# Nanobody mutations against ribosomal protein bS6

The target was the small ribosomal subunit protein bS6 from Eubacteriales.

Target sequence: MNKYELVYVLSTTQGDEAVAAASEKVQALVASKGTVTNVEEWGRRKLAYEIRDEKEGFYVVVNFEAAADAPYEIDRILKINEDVLRYLLIRKDN

Starting nanobody, numbered sequentially along the chain: QVQLVETGGGLVQPGGSLRLSCTASGFILGSSDYTWYRQAPGKQRELVAVINDKSNKPNYTDSVRGRFTISRDNTKNMVYLQMNSLKPEDTAVYYCNVGPSLSWGQGTQVTVSS

Backbone model:
Amino acid sequence: MNKYELVYVLSTTQGDEAVAAASEKVQALVASKGTVTNVEEWGRRKLAYEIRDEKEGFYVVVNFEAAADAPYEIDRILKINEDVLRYLLIRKDN
Amino acid sequence: QVQLVETGGGLVQPGGSLRLSCTASGFILGSSDYTWYRQAPGKQRELVAVINDKSNKPNYTDSVRGRFTISRDNTKNMVYLQMNSLKPEDTAVYYCNVGPSLSWGQGTQVTVSS
């Protein structure tokens, strides 16, 4: 079991309810592959440059513990999620 | 943990060149972009250049377009900024970032002076 951190950025163009629904789906995905230990919402922030013609995103940080194969599965699923503009998975030191 | 280390800064005369390097270490997976920012004393940190995984197209702030080139070595998690035709207005501390990371390195000082 390793400790991981996922930072993800959600599209905000469809409003607050859509953002909340998209965030719940990402958190459920993470929870299905490991144990969520912390969730921190950083909220709406301007992007340094446009992604898909969007200038803003909703930032969330999730800390979780999982087996070593879980990050690769999460990555594969997040790559095709249209609500997710950007994300980064990192391993925390033990 | 992701650690960011910028190198390659220094003192150079106007018209000169420098090549900045950024090493991002640690386990990194996902859709990411690599950016260079700079911050002059008393000013806000500003975007200089970005290269994005999904677009694979670099973009630049207007004041450096045509003079600076961002590039990436995917196999080594390294990002470079080639800076040519340097001007005194380019003087700043330069930072790299692997987005959407919320962490910053110490930066590397670039000083362009006669």

Every structure and binding outcome here came from a computed prediction, not a measurement.

## CDR1 along the target's strand

The first mutant, F27Y with S32H and V50I, left predicted binding about unchanged. The binder's F27 had rested against target Y4, P71, Y72, I90 and R91, whereas tyrosine only grazed L89 and I90. H32 settled on target L88, and I50 met target Y49 as valine had. The seemingly extensive contacts of F27 may therefore have been replaceable. The starting design remained the parent sequence.

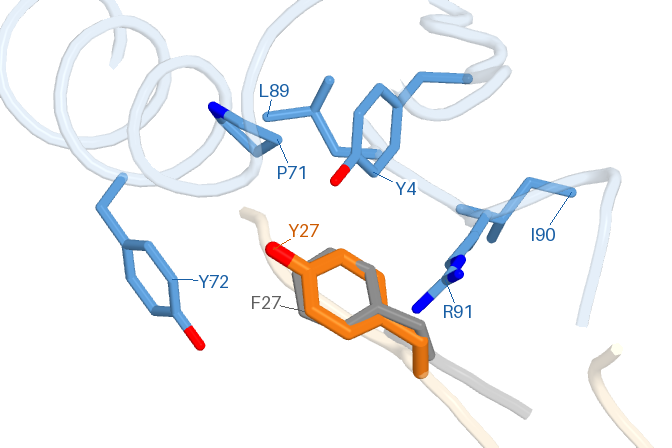
F27Y near target Y4, P71, Y72 and R91, with the old side chain gray, the new one orange and target residues blue. The close-ups each come from a single predicted structure, whose polar contacts are dashed; the description keeps to bonds found in a majority of the models.

L29F with P100R was expected to be a weaker binder. In the parent sequence, L29 lay against P71, Y72 and D75 of the target's helix, while P100 in CDR3 covered target V7, V9 and R86 through L88. The mutant could not be placed with confidence, so no new contacts were available to explain the decline. A long, charged arginine may have suited that largely nonpolar patch poorly, but either mutation could have been responsible.

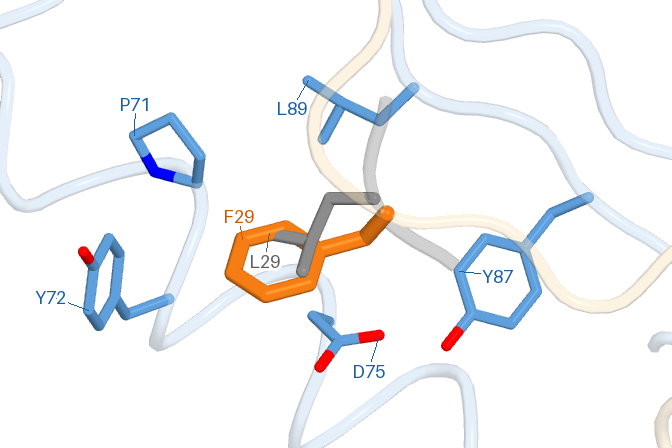
Binder mutation L29F with target P71, Y72, D75, Y87 and L89.

Combining F27L, S31N and D33S made no clear difference to the score. L27 gave up the phenylalanine's packing but retained the backbone hydrogen bond to target R91. N31 kept the main-chain pairing with target Y87 and added a hydrogen bond to the L85 backbone. S33 lost the aspartate's hydrogen bond to target Y49 and its salt bridge with R86. Gains and losses may have offset each other.

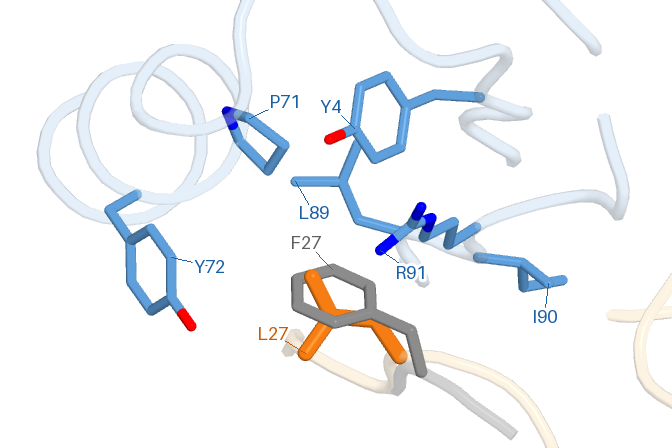
Binder mutation F27L with target Y4, P71, Y72, I90 and R91.

## The Y49 loop and neighboring sheet

D33A with N52W was computed to be roughly neutral. A33 still touched target Y49 but could form neither the hydrogen bond nor the R86 salt bridge. In CDR2, W52 replaced the asparagine's hydrogen bond to Y49 with broad packing against Y49 and R86, and the binder's D53 gained a salt bridge with target K79. These additions brought no net predicted benefit.

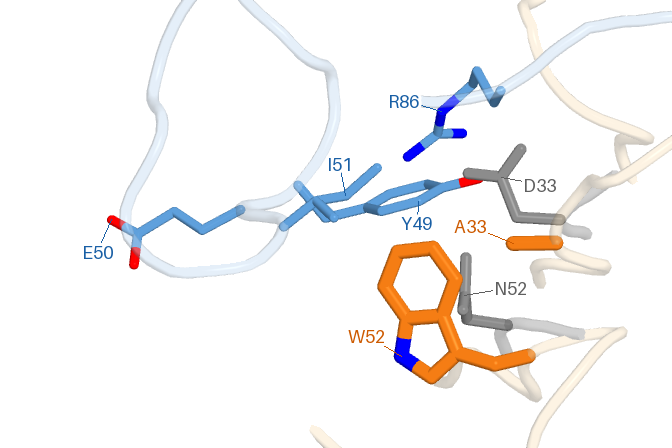
Binder mutations N52W and D33A beside target Y49, I51 and R86.

Predicted binding also held steady when D33A was paired with P100L. A33 again kept only its packing on target Y49. L100 covered much the same surface as proline, including target V7, V9, Y87 and L88, and reached Y59 in place of R86. This patch apparently had room for another hydrophobic side chain, although the binder's I28 and V98 both slipped off target L88.

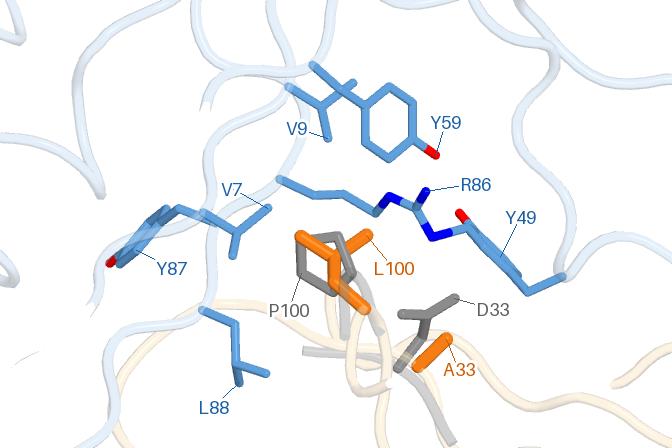
Binder mutations P100L and D33A with target V7, V9, Y49, Y59 and L88.

The mutant S32N, K54R, S101V scored about level with the parent sequence. All three original residues had been marginal at the interface. N32 now leaned on target L88, R54 hydrogen-bonded to the backbone of target K79, and V101 remained at the fringe of L88. Meanwhile the binder's I28 took over target Y4 and P71 from F27, suggesting that CDR1 could rearrange at little cost.

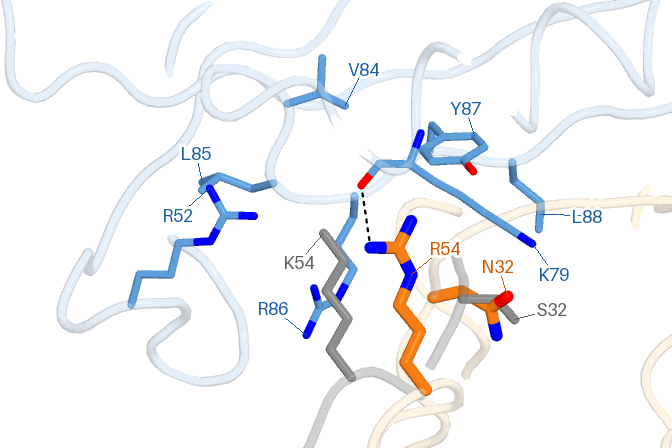
Binder mutations K54R and S32N near target K79, L85, R86 and L88.

For F27I with D33Y, the prediction was again essentially unchanged. I27 left the F27 site for target L88. Y33 traded the salt bridge for packing on target A48 and R86 and a hydrogen bond to Y59. The pose shifted, with binder G26 pairing with the backbone of target R91 and binder I28 with that of L89. Main-chain pairing thus survived in a different register, which may explain the tolerance.

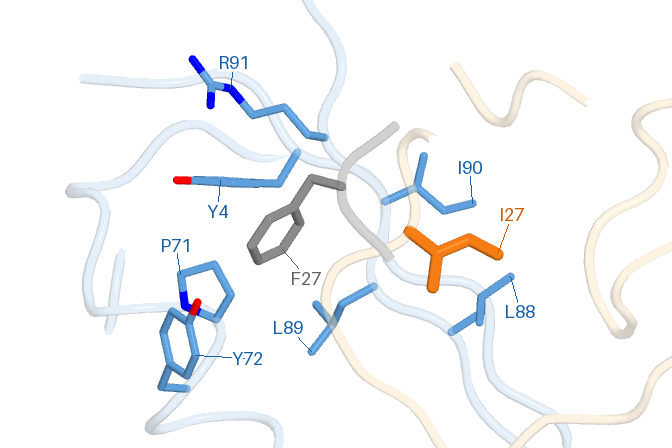
Binder mutation F27I with target Y4, P71, L88, I90 and R91.

N52W, S101N and L102Y together were far superior by the score. W52 spread over target Y49 and I51, a plausible match between a large aromatic ring and a hydrophobic loop surface. N101 made firmer contact with target L88 than serine had, while Y102 left target W42 and only brushed E5 and V7.

CDR1 adjusted too: L29 reached target Y4, G30 formed a backbone hydrogen bond with target L89, and S32 met target R86. Since N52W had given no gain alongside D33A, the improvement could not be assigned to tryptophan alone. This mutant became the parent sequence.

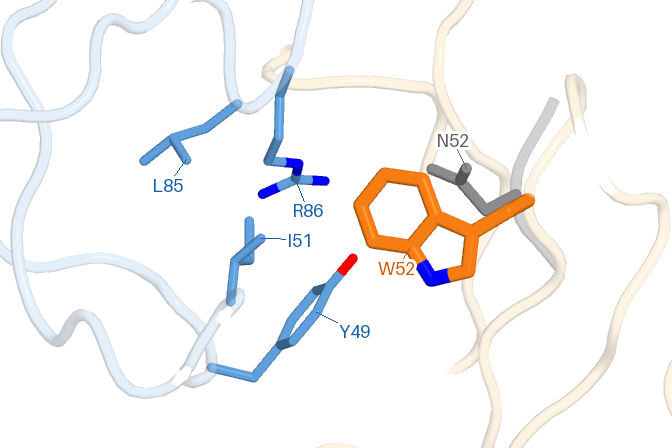
N52W beside target Y49, I51 and R86, with the old binder superimposed on the new pose.

## Around L88 and the adjoining helix

Adding I28L, S32G and V98A reduced predicted binding. L28 kept the contact with target L88 and extended to I90. G32, however, lost the serine's packing on target R86 and Y87 and its hydrogen bonds to the Y87 backbone, while A98 was left barely reaching L88. Trimming those two side chains probably loosened the fit against the strand, though their effects were not separated.

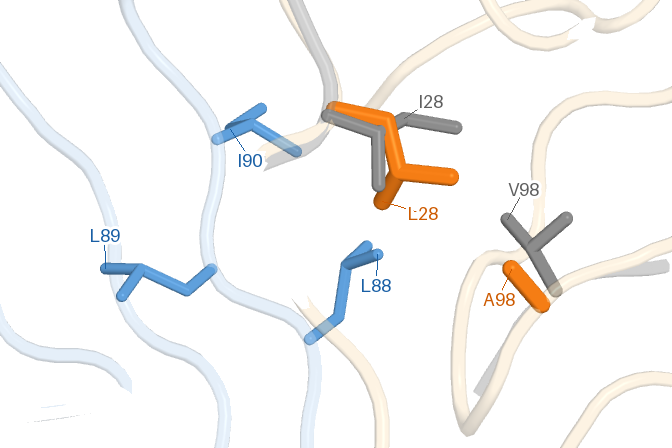
Binder mutations I28L and V98A with target L88, L89 and I90.

The double mutant L29S, G30S was computed to be strongly unfavorable. L29 had nestled among target Y4, P71 and L89. Serine kept the backbone bond to L89 but turned to hydrogen-bond with target D75, giving up the hydrophobic packing. S30 touched target L88 without the glycine's backbone bond to L89. The binder's F27 and S32 also lost their main-chain links to target R91 and Y87, so the disruption ran along the loop.

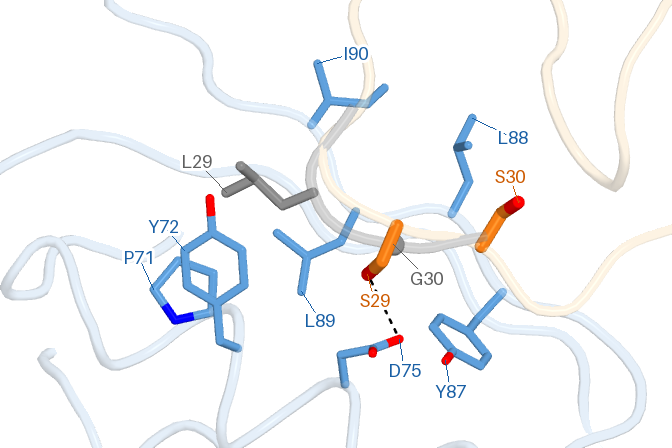
Binder mutations L29S and G30S with target P71, D75, L88 and L89.

L29I, G30S and P100V gave a mutant expected to be a much weaker binder. I29 contacted target P71, Y72 and D75 instead of packing on Y4 and L89, and S30 again lacked the glycine's backbone bond. V100 retained only target V7 and L88 from the proline's wider footprint. The pose moved, and the same links to target R91 and Y87 disappeared. Keeping position 29 hydrophobic was not enough in this combination.

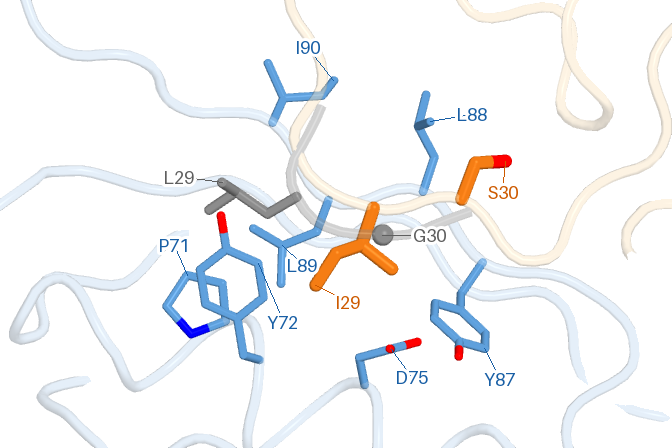
Binder mutations L29I and G30S with target P71, Y72, D75 and L89.

Predicted binding fell sharply with L29W, T35G and G99R. W29 packed broadly, keeping target Y4, P71 and L89 and adding Y72 and D75, yet binder G30 and S32 lost their backbone pairing. G35 gave up the threonine's contact with target Y49. R99 reached target Y49 and I51, but lost the glycine's backbone hydrogen bond to R86 and put a positive charge near that arginine. Both crowding and repulsion may have contributed.

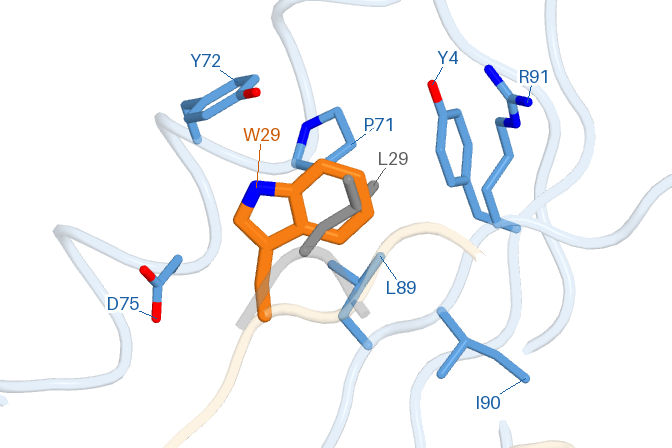
Binder mutation L29W among target Y4, P71, Y72, D75 and L89.

The combination of L29F, D53N and G99E was inferior by the score. F29 lay on the target's helix and no longer packed on Y4 or L89, while binder F27 and G30 lost their backbone bonds. Neutral N53 dropped the salt bridge with target K79. E99 touched target Y49 but formed no salt bridge with R86 to replace the glycine's backbone bond. With either charge at position 99 that bond was lost, hinting that the site lacked room for a long side chain.

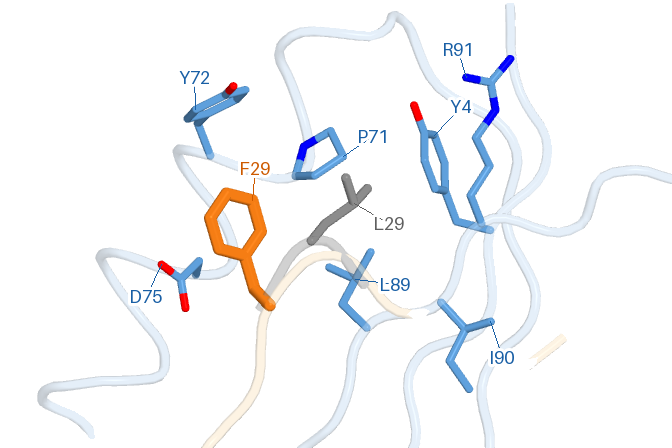
Binder mutation L29F among target Y4, P71, Y72, D75 and L89.

## The central stretch of CDR1

With S31T and D33E, predicted binding was improved. S31 had only skimmed the target, but T31 packed on L88 and made hydrogen bonds involving the main chain with target K79 and Y87. E33 preserved the aspartate's hydrogen bond to target Y49 and salt bridge with R86, and its longer side chain also packed against that arginine. The binder's L29 gained target I90 and R91. Each mutation added one carbon, and together they appeared to tighten the existing fit. Both were carried into the new parent sequence.

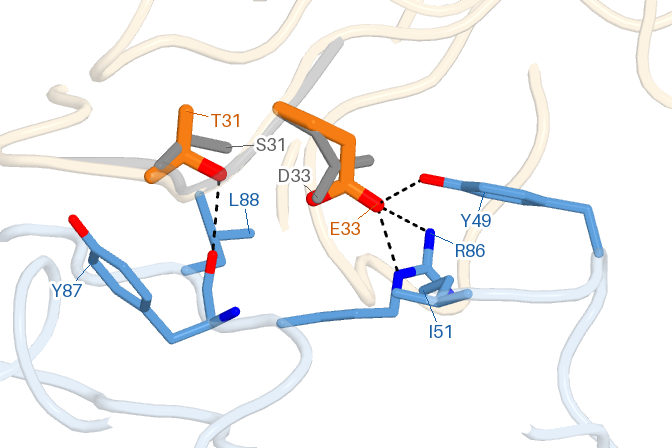
Binder mutations S31T and D33E with target Y49, R86, Y87 and L88.

L29S with K57E was far inferior by the score. L29 had by then been surrounded by target Y4, P71, Y72, L89, I90 and R91. Serine exchanged all that packing for a contact and hydrogen bond with target D75, keeping the L89 backbone bond, and binder F27 came away from target R91. Position 57 had no stable target contact before or after, so the missing leucine was the likelier cause, although an indirect effect of reversing the charge remained possible.

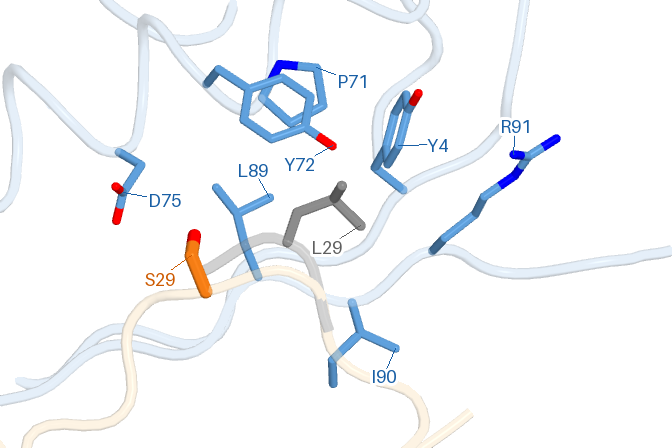
Binder mutation L29S among target Y4, P71, Y72, D75 and L89.

On this parent sequence, L29S with G30S again greatly reduced predicted binding. This time S29 made no lasting contact at all, and S30 hydrogen-bonded to target D75 instead of pairing with the L89 backbone. The binder's F27 lost target R91, and I28 moved from target L88 to Y4. The presence of T31 and E33 did not compensate.

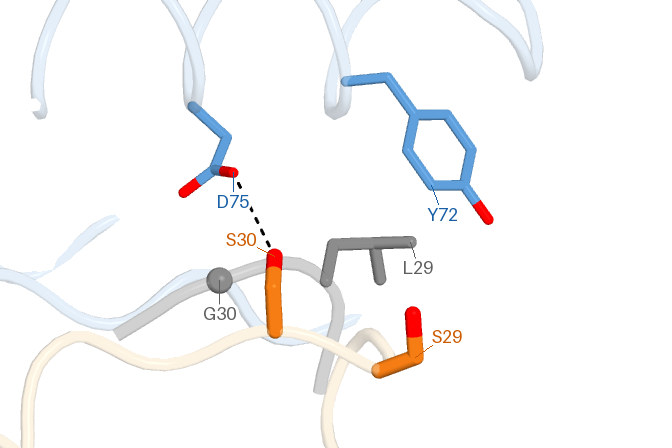
L29S and G30S near target Y72 and D75, with the old binder overlaid on the new pose.

The mutant L29G, S32T, N101L was computed to be highly unfavorable. G29 kept only the backbone bond to target L89, having no side chain to fill the leucine's site. T32 lost the serine's hydrogen bonds to target Y87 and made only glancing contact, whereas L101 met target L88 as asparagine had. The pose shifted, consistent with the loss of an anchor in CDR1.

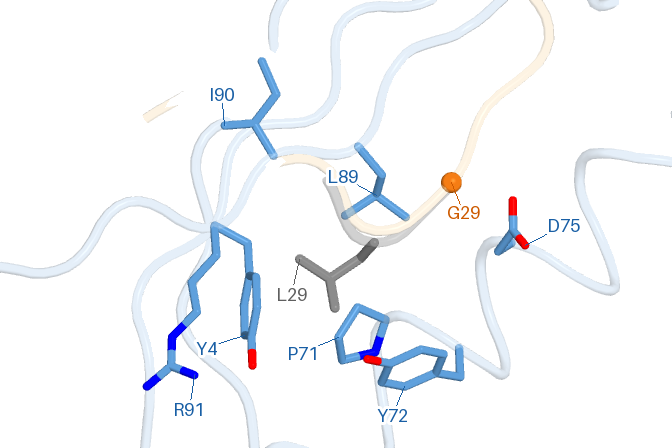
Binder mutation L29G with target Y4, P71, Y72, L89 and R91.

## What the predictions favor against bS6

The best design overall carried S31T, D33E, N52W, S101N and L102Y. Its modelled interface was confident, and it was expected to be a far stronger binder than the starting nanobody.

Final sequence: QVQLVETGGGLVQPGGSLRLSCTASGFILGTSEYTWYRQAPGKQRELVAVIWDKSNKPNYTDSVRGRFTISRDNTKNMVYLQMNSLKPEDTAVYYCNVGPNYSWGQGTQVTVSS

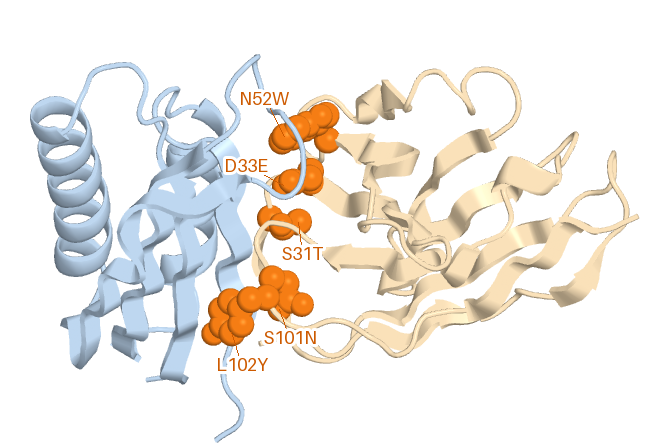
The final complex, with the target pale blue, the binder pale orange and side chains that differ from the start as orange spheres.

The predictions favored a CDR1 running along the target's strand, with backbone hydrogen bonds from binder F27 to R91, from L29 and G30 to L89, and from S32 to Y87. Leucine at 29 filled the site between that strand, target Y4 and the helix at P71 and Y72. Every mutant that replaced it scored lower, whether the substitute was smaller, β-branched or aromatic, though each also carried other mutations. The best model followed it with glycine at 30, threonine at 31 and serine at 32.

Around the target's Y49 loop, the favored combination was aromatic W52 over Y49 and I51, with T35, Y37 and L47 of the binder also on Y49. Acidic side chains matched the target's positive charges, E33 with R86 and D53 with K79. In CDR3, V98 and N101 rested on target L88, G99 bonded to R86 through its backbone, P100 covered the nonpolar patch at V7 and V9, and Y102 lay on W42.

Positions 27 and 33 tolerated several side chains in the starting design, and leucine was accepted at 100. The predictions argued against replacing L29, especially trading its packing for a hydrogen bond to target D75. On evidence from combined mutations only, they also disfavored serine at 30, stripping side chains at 32, 35 or 98, neutralizing D53, and placing long charged residues at 99 or arginine at 100.